The starting design is a nanobody (VHH) of 118 residues, and the prediction finds no settled way for it to sit on its target, an XRE family transcriptional regulator from Eubacteriales. All structures and outcomes here come from computer modelling, with nothing measured at the bench.

The target sequence, possibly one domain of the protein: MSLSIELAIKKYLADRGIRQSFVSEKCGFTKQKMYAITSGKQKVTADEYGLICEAVGVPYDYFYNAVSDNNVL

The starting nanobody: EVQLQESGGGLVQAGGSLRLSCAASGSSISDYTVGWYRQAPGKQREVVAVITTGGKKLYVDSVKGRFTISRDNAKNTVYLQMNSLKPEDTAVYYCNVRSSTYRGSEEWGKGTLVTVSS

Folding the sequences together gives this model.
Amino acid sequence: MSLSIELAIKKYLADRGIRQSFVSEKCGFTKQKMYAITSGKQKVTADEYGLICEAVGVPYDYFYNAVSDNNVL
Amino acid sequence: EVQLQESGGGLVQAGGSLRLSCAASGSSISDYTVGWYRQAPGKQREVVAVITTGGKKLYVDSVKGRFTISRDNAKNTVYLQMNSLKPEDTAVYYCNVRSSTYRGSEEWGKGTLVTVSS
């Protein structure tokens, strides 16, 4: 189980005061989809992950690199 | 365009070790996130390990502590060292590269069979 990618996205937004609604609007996601991803209810797809990285201005592997403790997928 | 070829699969007894190689050609893989995936008969392909462009290694729980992913950019090759193999590790193993800068730039190898006998 790799909730850590989705949780790393949530933490990044929270730590920087970035609203989830800002990210969902830039990615073309509904607010419900964005919440499902950041709450770990829905796995982020490769395309969705790339759009999130672009929206917040980070490289594609940024959140892979941000995975904390145990380096578990 | 990157082309990938896996090697190193085979038949091994439980508790044994194998080292898989994924040789890349066509372009350098230094700017790619590389992963190993496996697919057992009748199951979905699952992630095993990922190594980022910065060298961070991630593993699924079932292989952590037994498998090690590594990268040699000078040889344009990625490895999966598999130790303490179990029958449930039996699968076709695939390597995959994905560009760190853009989605959709993804390539898969053809796979190498690993069979672990009890």
């Amino acid at each position: 189980m790799s909730l850590s990618i989705e949780l790393a996205i949530k933490k990044y937004l929270a730590d920087r005061g970035i609203r989830q609604s800002f990210v969902s609007e830039k990615c073309g996601f509904t607010k419900q989809k964005m919440y499902a991803i950041t709450s770990g209810k829905q796995k982020v797809t490769a395309d969705e992950y790339g759009l999130i990285c672009e929206a917040v201005g980070v490289p594609y592997d940024y959140f892979y690199n941000a995975v904390s403790d145990n380096n578990v997928l | 365009e990157v082309q990938l070829q896996e090697s190193g699969g085979g038949l091994v007894q439980a508790g044994g070790s194998l080292r898989l190689s994924c040789a890349a050609s066509g372009s350098s893989i230094s700017d790619y996130t590389v992963g190993w995936y496996r697919q057992a008969p009748g199951k979905q392909r699952e992630v095993v390990a990922v190594i980022t462009t910065g060298g961070k290694k991630l593993y699924v729980d079932s292989v952590k502590g037994r498998f090690t992913i590594s990268r040699d950019n000078a040889k344009n090759t990625v490895y999966l060292q598999m130790n303490s193999l179990k029958p449930e590790d039996t699968a076709v193993y695939y390597c995959n590269v994905r560009s760190s800068t853009y989605r959709g730039s993804e390539e898969w190898g053809k796979g190498t069979l690993v069979t672990v006998s009890s």

Residues are numbered sequentially along each chain, without an antibody numbering scheme. Every round makes substitutions in the parent sequence, the best nanobody so far, and is judged against it.

What happens when serine 99, in the CDR3 loop, goes to histidine? The predicted effect is neutral. Neither version settles on the target, so there are no contacts to compare, and the parent sequence stays.

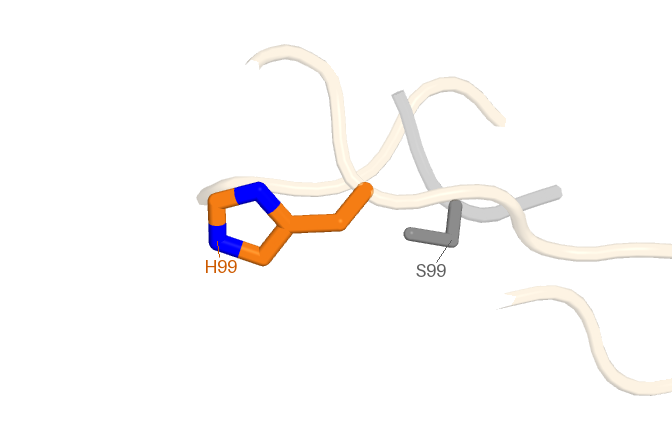
Serine 99 to histidine, with no target residue near enough to draw; close-ups show the old side chain in gray, the new in orange and target residues in blue. In every panel, a dashed line is a polar contact in that particular model; the text counts only contacts that most of the models share.

What about threonine 52 to leucine in CDR2, together with serine 100 to glycine and arginine 103 to proline in CDR3? This variant comes out ahead in the prediction and becomes the parent sequence. The nanobody now has a defined position, with Leu52 resting against the target's helical Tyr64. Gly100 only grazes the target's Pro59 and Asp61, and Pro103 makes no lasting contact. Leucine against an aromatic ring is a plausible hydrophobic anchor, but this round cannot divide the credit.

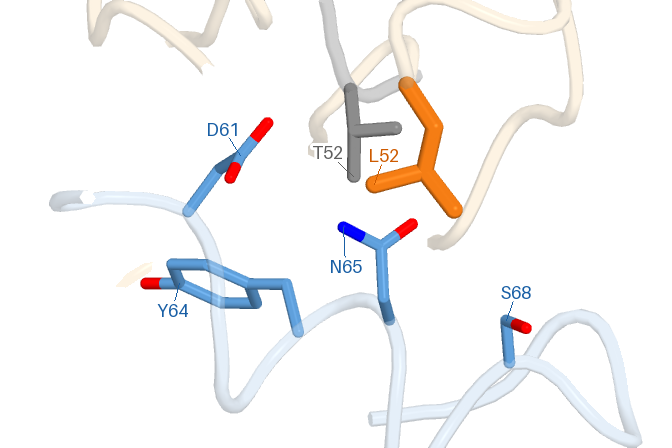
Threonine 52 to leucine, with the target's Asp61, Tyr64, Asn65 and Ser68.

How does the design respond to leucine 58 to isoleucine in CDR2, plus glutamate 106 to threonine in CDR3? It scores below the parent sequence, and both are dropped. Leu58 lies against the target's Ser68, Asn71 and Leu73, and Glu106 against its Tyr60, whereas the variant has no reliable placement. Both new side chains branch close to the backbone and may fit less well, though either could be responsible.

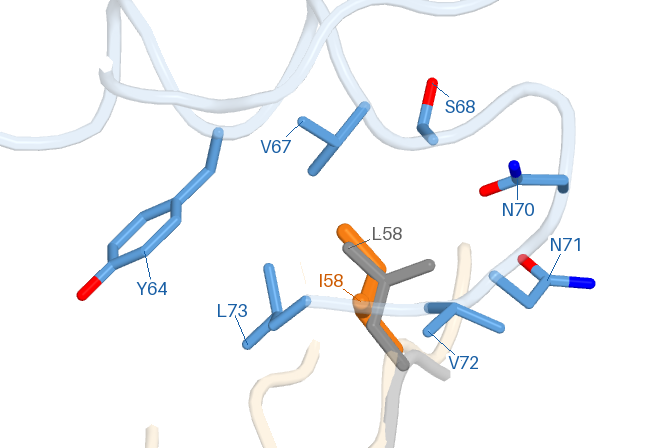
Leucine 58 to isoleucine, with target residues including Tyr64, Ser68, Asn71 and Leu73.

What does serine 99 to threonine do? The predicted effect is strongly negative, so serine stays. Ser99 only brushes the target's Pro59, Tyr60 and Asp61, yet with one added methyl group the model can no longer place the nanobody confidently. Such faint contacts do not explain the loss.

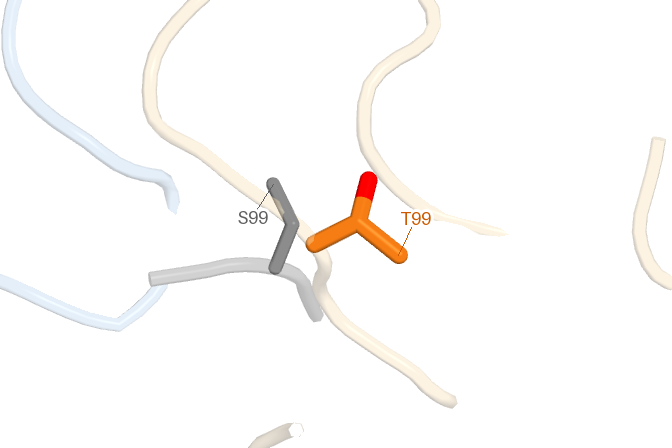
Serine 99 to threonine, laid onto the earlier design's pose, with no target residue near enough to draw.

How does glycine 104 to proline fare, further along CDR3? It comes out behind in the prediction and is set aside. Glycine skims the target's Tyr60, while proline presses on both Tyr60 and Glu54. Elsewhere, new contacts form, but the nanobody's Thr33 and Tyr37 lose their hydrogen bonds to the target's Asp61 and Tyr64. A stiffer loop may shift the whole interface.

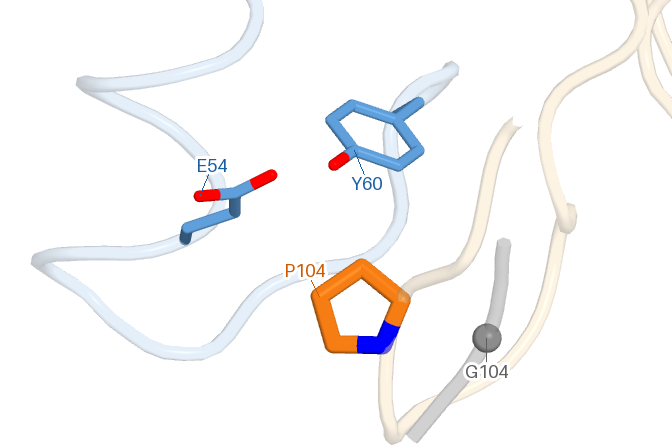
Glycine 104 to proline, with the target's Glu54 and Tyr60.

And glycine 104 to phenylalanine? This scores below the parent sequence, which keeps its glycine. The ring spreads over the target's Gly57, Val58, Pro59 and Tyr60. Although other contacts also appear, the nanobody's Tyr37 again loses its bond to Tyr64, and its Arg45 stops leaning on the target's Ala46. More local contact need not improve the whole.

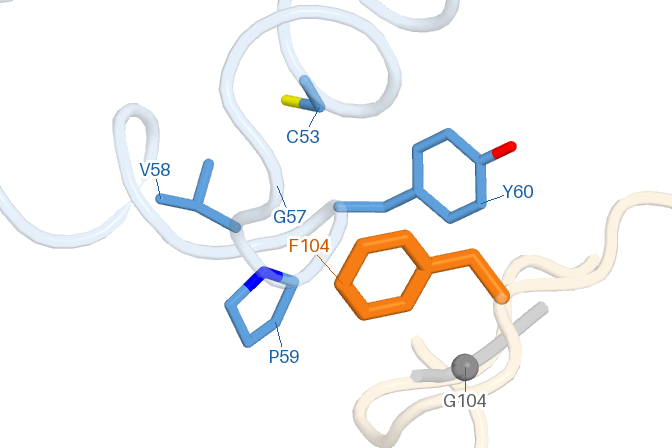
Glycine 104 to phenylalanine, with the target's Cys53, Gly57, Val58, Pro59 and Tyr60.

What follows from glycine 100 to serine, which restores the starting residue? The predicted effect is positive, and the substitution is carried forward. Where glycine hardly reaches the target, Ser100 hydrogen-bonds to its Asp61, a natural pairing of hydroxyl and carboxylate. The nanobody's Arg98 also gains a bond to the backbone of the target's Ala46. The earlier triple substitution therefore seems to owe its gain to Leu52, Pro103 or both.

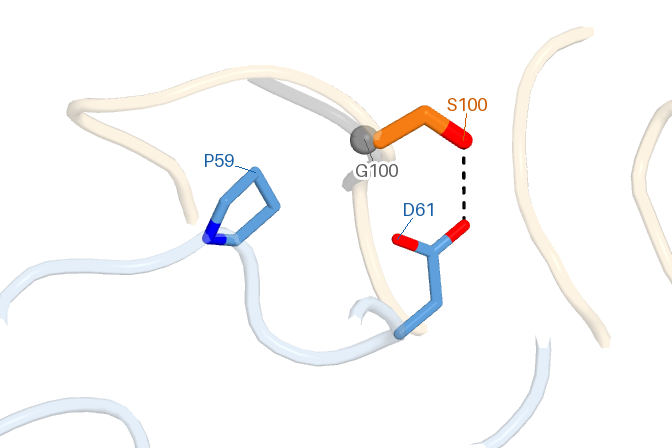
Glycine 100 to serine, with the target's Pro59 and Asp61.

Where does glycine 104 to serine lead? It scores far below the parent sequence and is discarded. Serine exchanges glycine's light touch for contact with the target's Pro59 and Tyr60, including a hydrogen bond to the Tyr60 backbone. The nanobody's Tyr59 gains backbone bonds to the target's tail, but its Val47 and Arg98 no longer nestle against the target's Tyr64. Since rigid, large and small replacements all lose ground, the loop probably needs glycine's backbone freedom or its lack of a side chain.

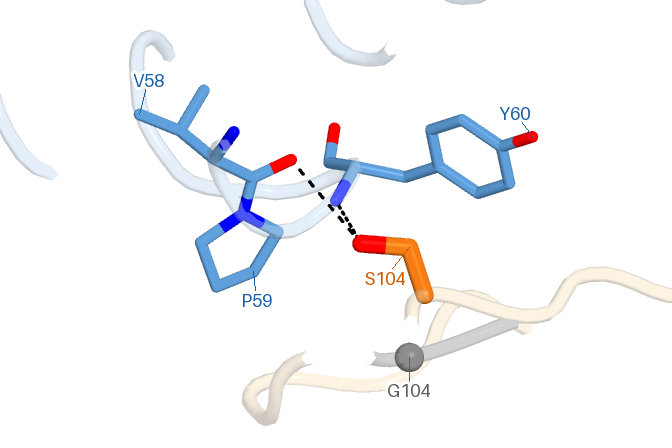
Glycine 104 to serine, with the target's Val58, Pro59 and Tyr60.

What is the effect of leucine 52 to alanine? The variant comes out far behind in the prediction, and leucine is retained. Leu52 covers the target's Tyr64 and Asn65, and trimming it to a methyl group leaves no dependable binding position. This lone substitution supports the idea that leucine's hydrophobic bulk anchors CDR2.

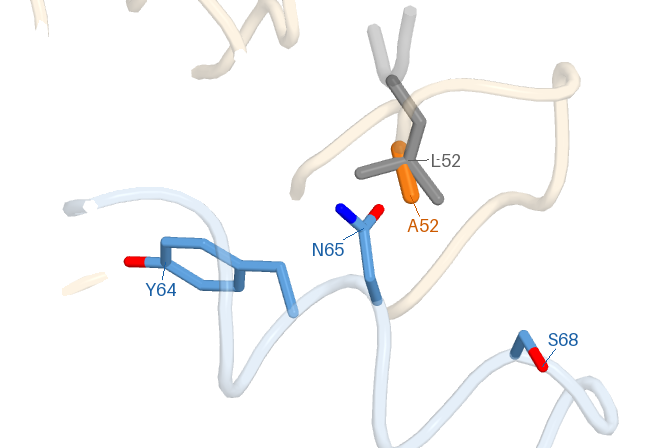
Leucine 52 to alanine, with the target's Tyr64, Asn65 and Ser68.

How do arginine 98 to tyrosine and serine 105 to glycine, both in CDR3, work out together? Their predicted effect is strongly negative, and neither is kept. Arg98 lies among the target's Tyr49, Tyr60 and Tyr64, hydrogen-bonding to Tyr64 and the Ala46 backbone, while Ser105 merely grazes Tyr60. The variant finds no settled position. A rigid ring may fit badly among those tyrosines, but the glycine could also unsettle the loop.

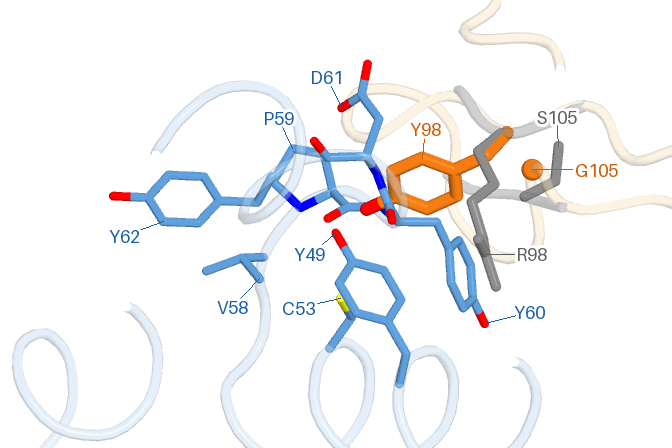
Arginine 98 to tyrosine and serine 105 to glycine, laid onto the earlier design's pose, with target residues including Tyr49, Tyr60 and Asp61.

What of arginine 98 to methionine? It scores above the parent sequence and takes its place. Methionine gives up arginine's hydrogen bonds and its contact with the target's Tyr49, fitting against Tyr60, Asp61 and Tyr64. The nanobody's Leu58 now reaches Tyr64 too. A flexible, uncharged chain may suit this aromatic patch because it fills the space without the cost of burying a charge.

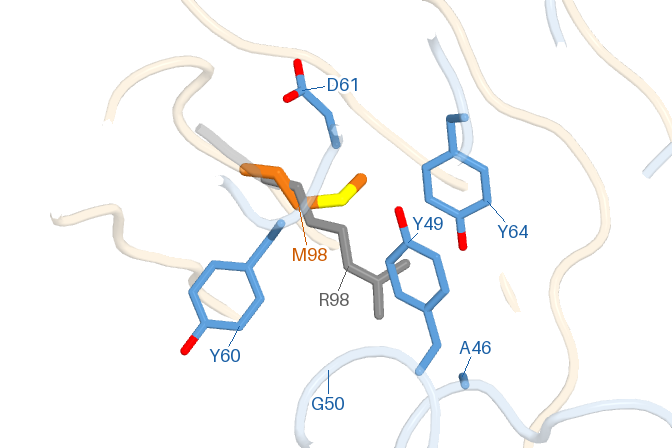
Arginine 98 to methionine, with target residues including Tyr49, Tyr60, Asp61 and Tyr64.

What comes of combining leucine 52 to threonine and tyrosine 59 to methionine in CDR2 with glutamate 106 to arginine? The trio falls far behind in the prediction and is dropped. Thr52 leaves the target's Tyr64 and scarcely meets Asn65, while Met59, like the tyrosine, only skims the target's tail. Arg106 removes a like-charge pairing with the target's Glu54 but loses hold of Tyr60. The salt bridge from the nanobody's Arg45 to the target's Asp47 also disappears. Given the alanine result, losing Leu52 is a likely contributor.

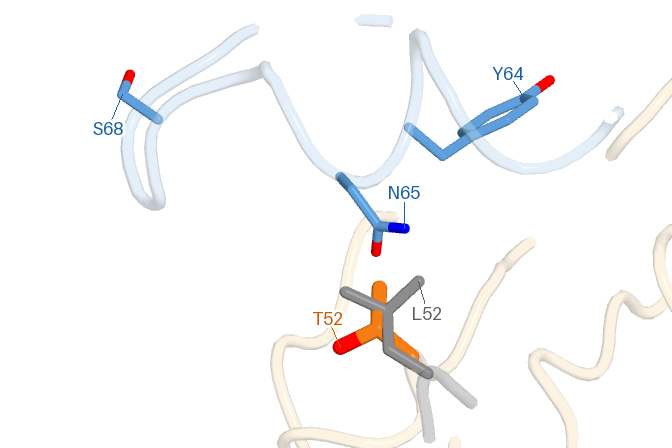
Leucine 52 to threonine, with the target's Tyr64, Asn65 and Ser68.

Does threonine 53 to serine, in CDR2, change anything? It scores about level with the parent sequence, which stands. Neither residue keeps in contact with the target, so the missing methyl group probably matters little.

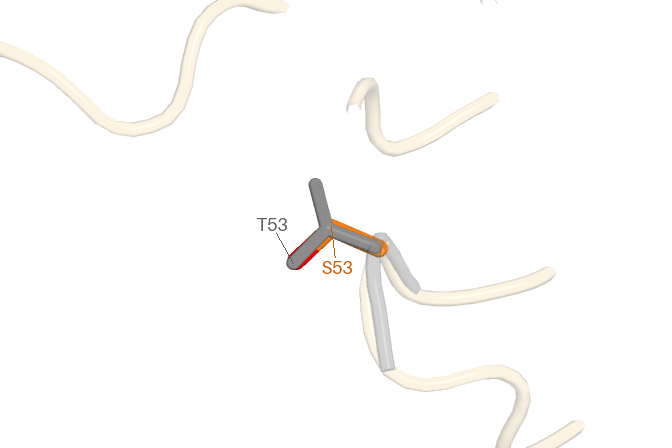
Threonine 53 to serine, with no target residue near enough to draw.

What about serine 105 to tryptophan? The predicted effect is neutral, and serine remains. Despite its size, tryptophan only brushes the target's Tyr60, as serine does, suggesting that the extra bulk lies away from the interface.

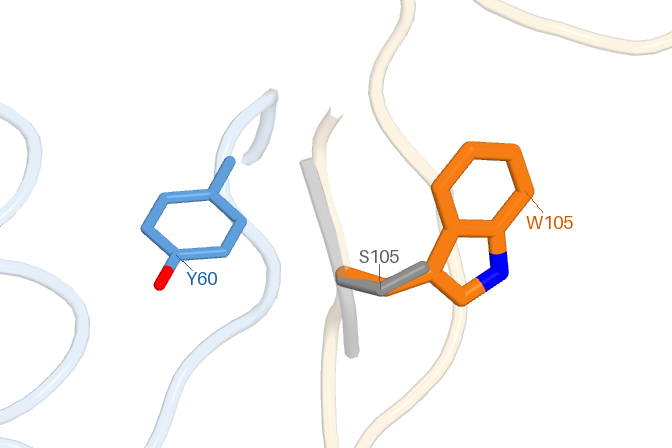
Serine 105 to tryptophan, with the target's Tyr60.

How does the nanobody take threonine 33 to aspartate in CDR1, along with leucine 52 to phenylalanine and glutamate 106 to alanine? It scores far below the parent sequence, and none is adopted. Thr33's hydrogen bond to the target's Asp61, Leu52's fit on Tyr64 and Glu106's contact with Tyr60 give way to an uncertain placement. Aspartate could repel Asp61, phenylalanine could crowd Tyr64, and alanine may be too short, but these causes cannot be separated.

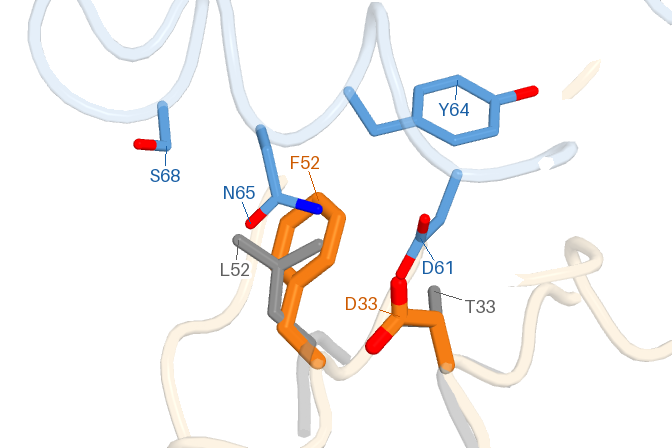
Leucine 52 to phenylalanine and threonine 33 to aspartate, laid onto the earlier design's pose, with the target's Asp61, Tyr64, Asn65 and Ser68.

And threonine 101 to serine, in CDR3? The prediction is essentially unchanged, so the parent sequence stays. Both side chains sit at the fringe of the interface, just touching the target's Pro59.

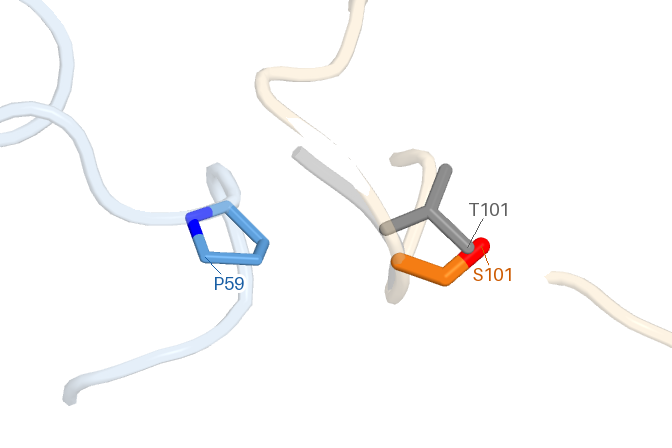
Threonine 101 to serine, with the target's Pro59.

What results from tyrosine 102 to lysine with glutamate 106 to valine, both in CDR3? The pair comes out ahead in the prediction and is kept. Lys102 gives up tyrosine's contacts with the target's Gly57, Val58 and Pro59. The nanobody's Pro103 now settles on Gly57 and Val58, and Gly104 forms a backbone hydrogen bond with Val58, although Ser100 loses its bond to Asp61. Val106 still meets the target's Tyr60, without placing a negative charge near Glu54. Both the loop's new fit and the relief of repulsion may help, but neither substitution is tested alone.

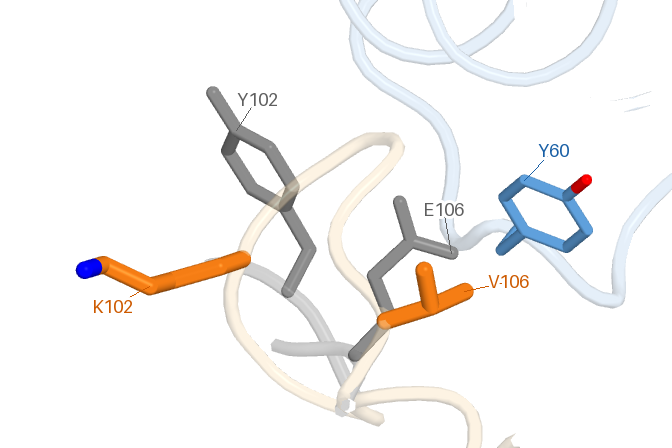
Tyrosine 102 to lysine and glutamate 106 to valine, with the old binder laid onto the new pose and the target's Tyr60 drawn.

This is the best design overall. It has a confidently modelled interface and scores far above the start, from which it differs by Leu52, Met98, Lys102, Pro103 and Val106.

Its sequence: EVQLQESGGGLVQAGGSLRLSCAASGSSISDYTVGWYRQAPGKQREVVAVILTGGKKLYVDSVKGRFTISRDNAKNTVYLQMNSLKPEDTAVYYCNVMSSTKPGSVEWGKGTLVTVSS

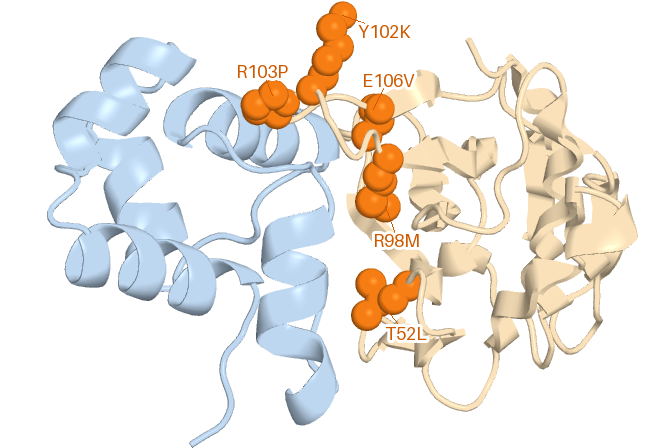
The whole final complex, with the target in pale blue, the binder in pale orange and side chains that differ from the start as orange spheres.

The predictions favor a binder that covers the target's Tyr60 and Tyr64 with moderately sized hydrophobic side chains. Leu52 and Met98 have the clearest support, joined by the nanobody's Val47, Val50 and Leu58 on Tyr64 and Val106 on Tyr60. Polar partners surround this core: the binder's Thr33 and Tyr37 hydrogen-bond to the target's Asp61 and Tyr64, while its Arg45 and Lys56 form salt bridges with Asp47 and Asp69. Its Trp108 and Val60 cover the target's Ala46 and Leu73 at either end. Glycine is favored at binder position 104, where the backbone meets the target's Val58.

The predictions argue against shrinking Leu52, replacing Gly104 or putting threonine at binder position 99. Less certainly, they discourage acidic side chains facing the target's Asp61 or Glu54. The substitutions tried singly at binder positions 53, 101 and 105, where there is little or no contact, make no appreciable predicted difference.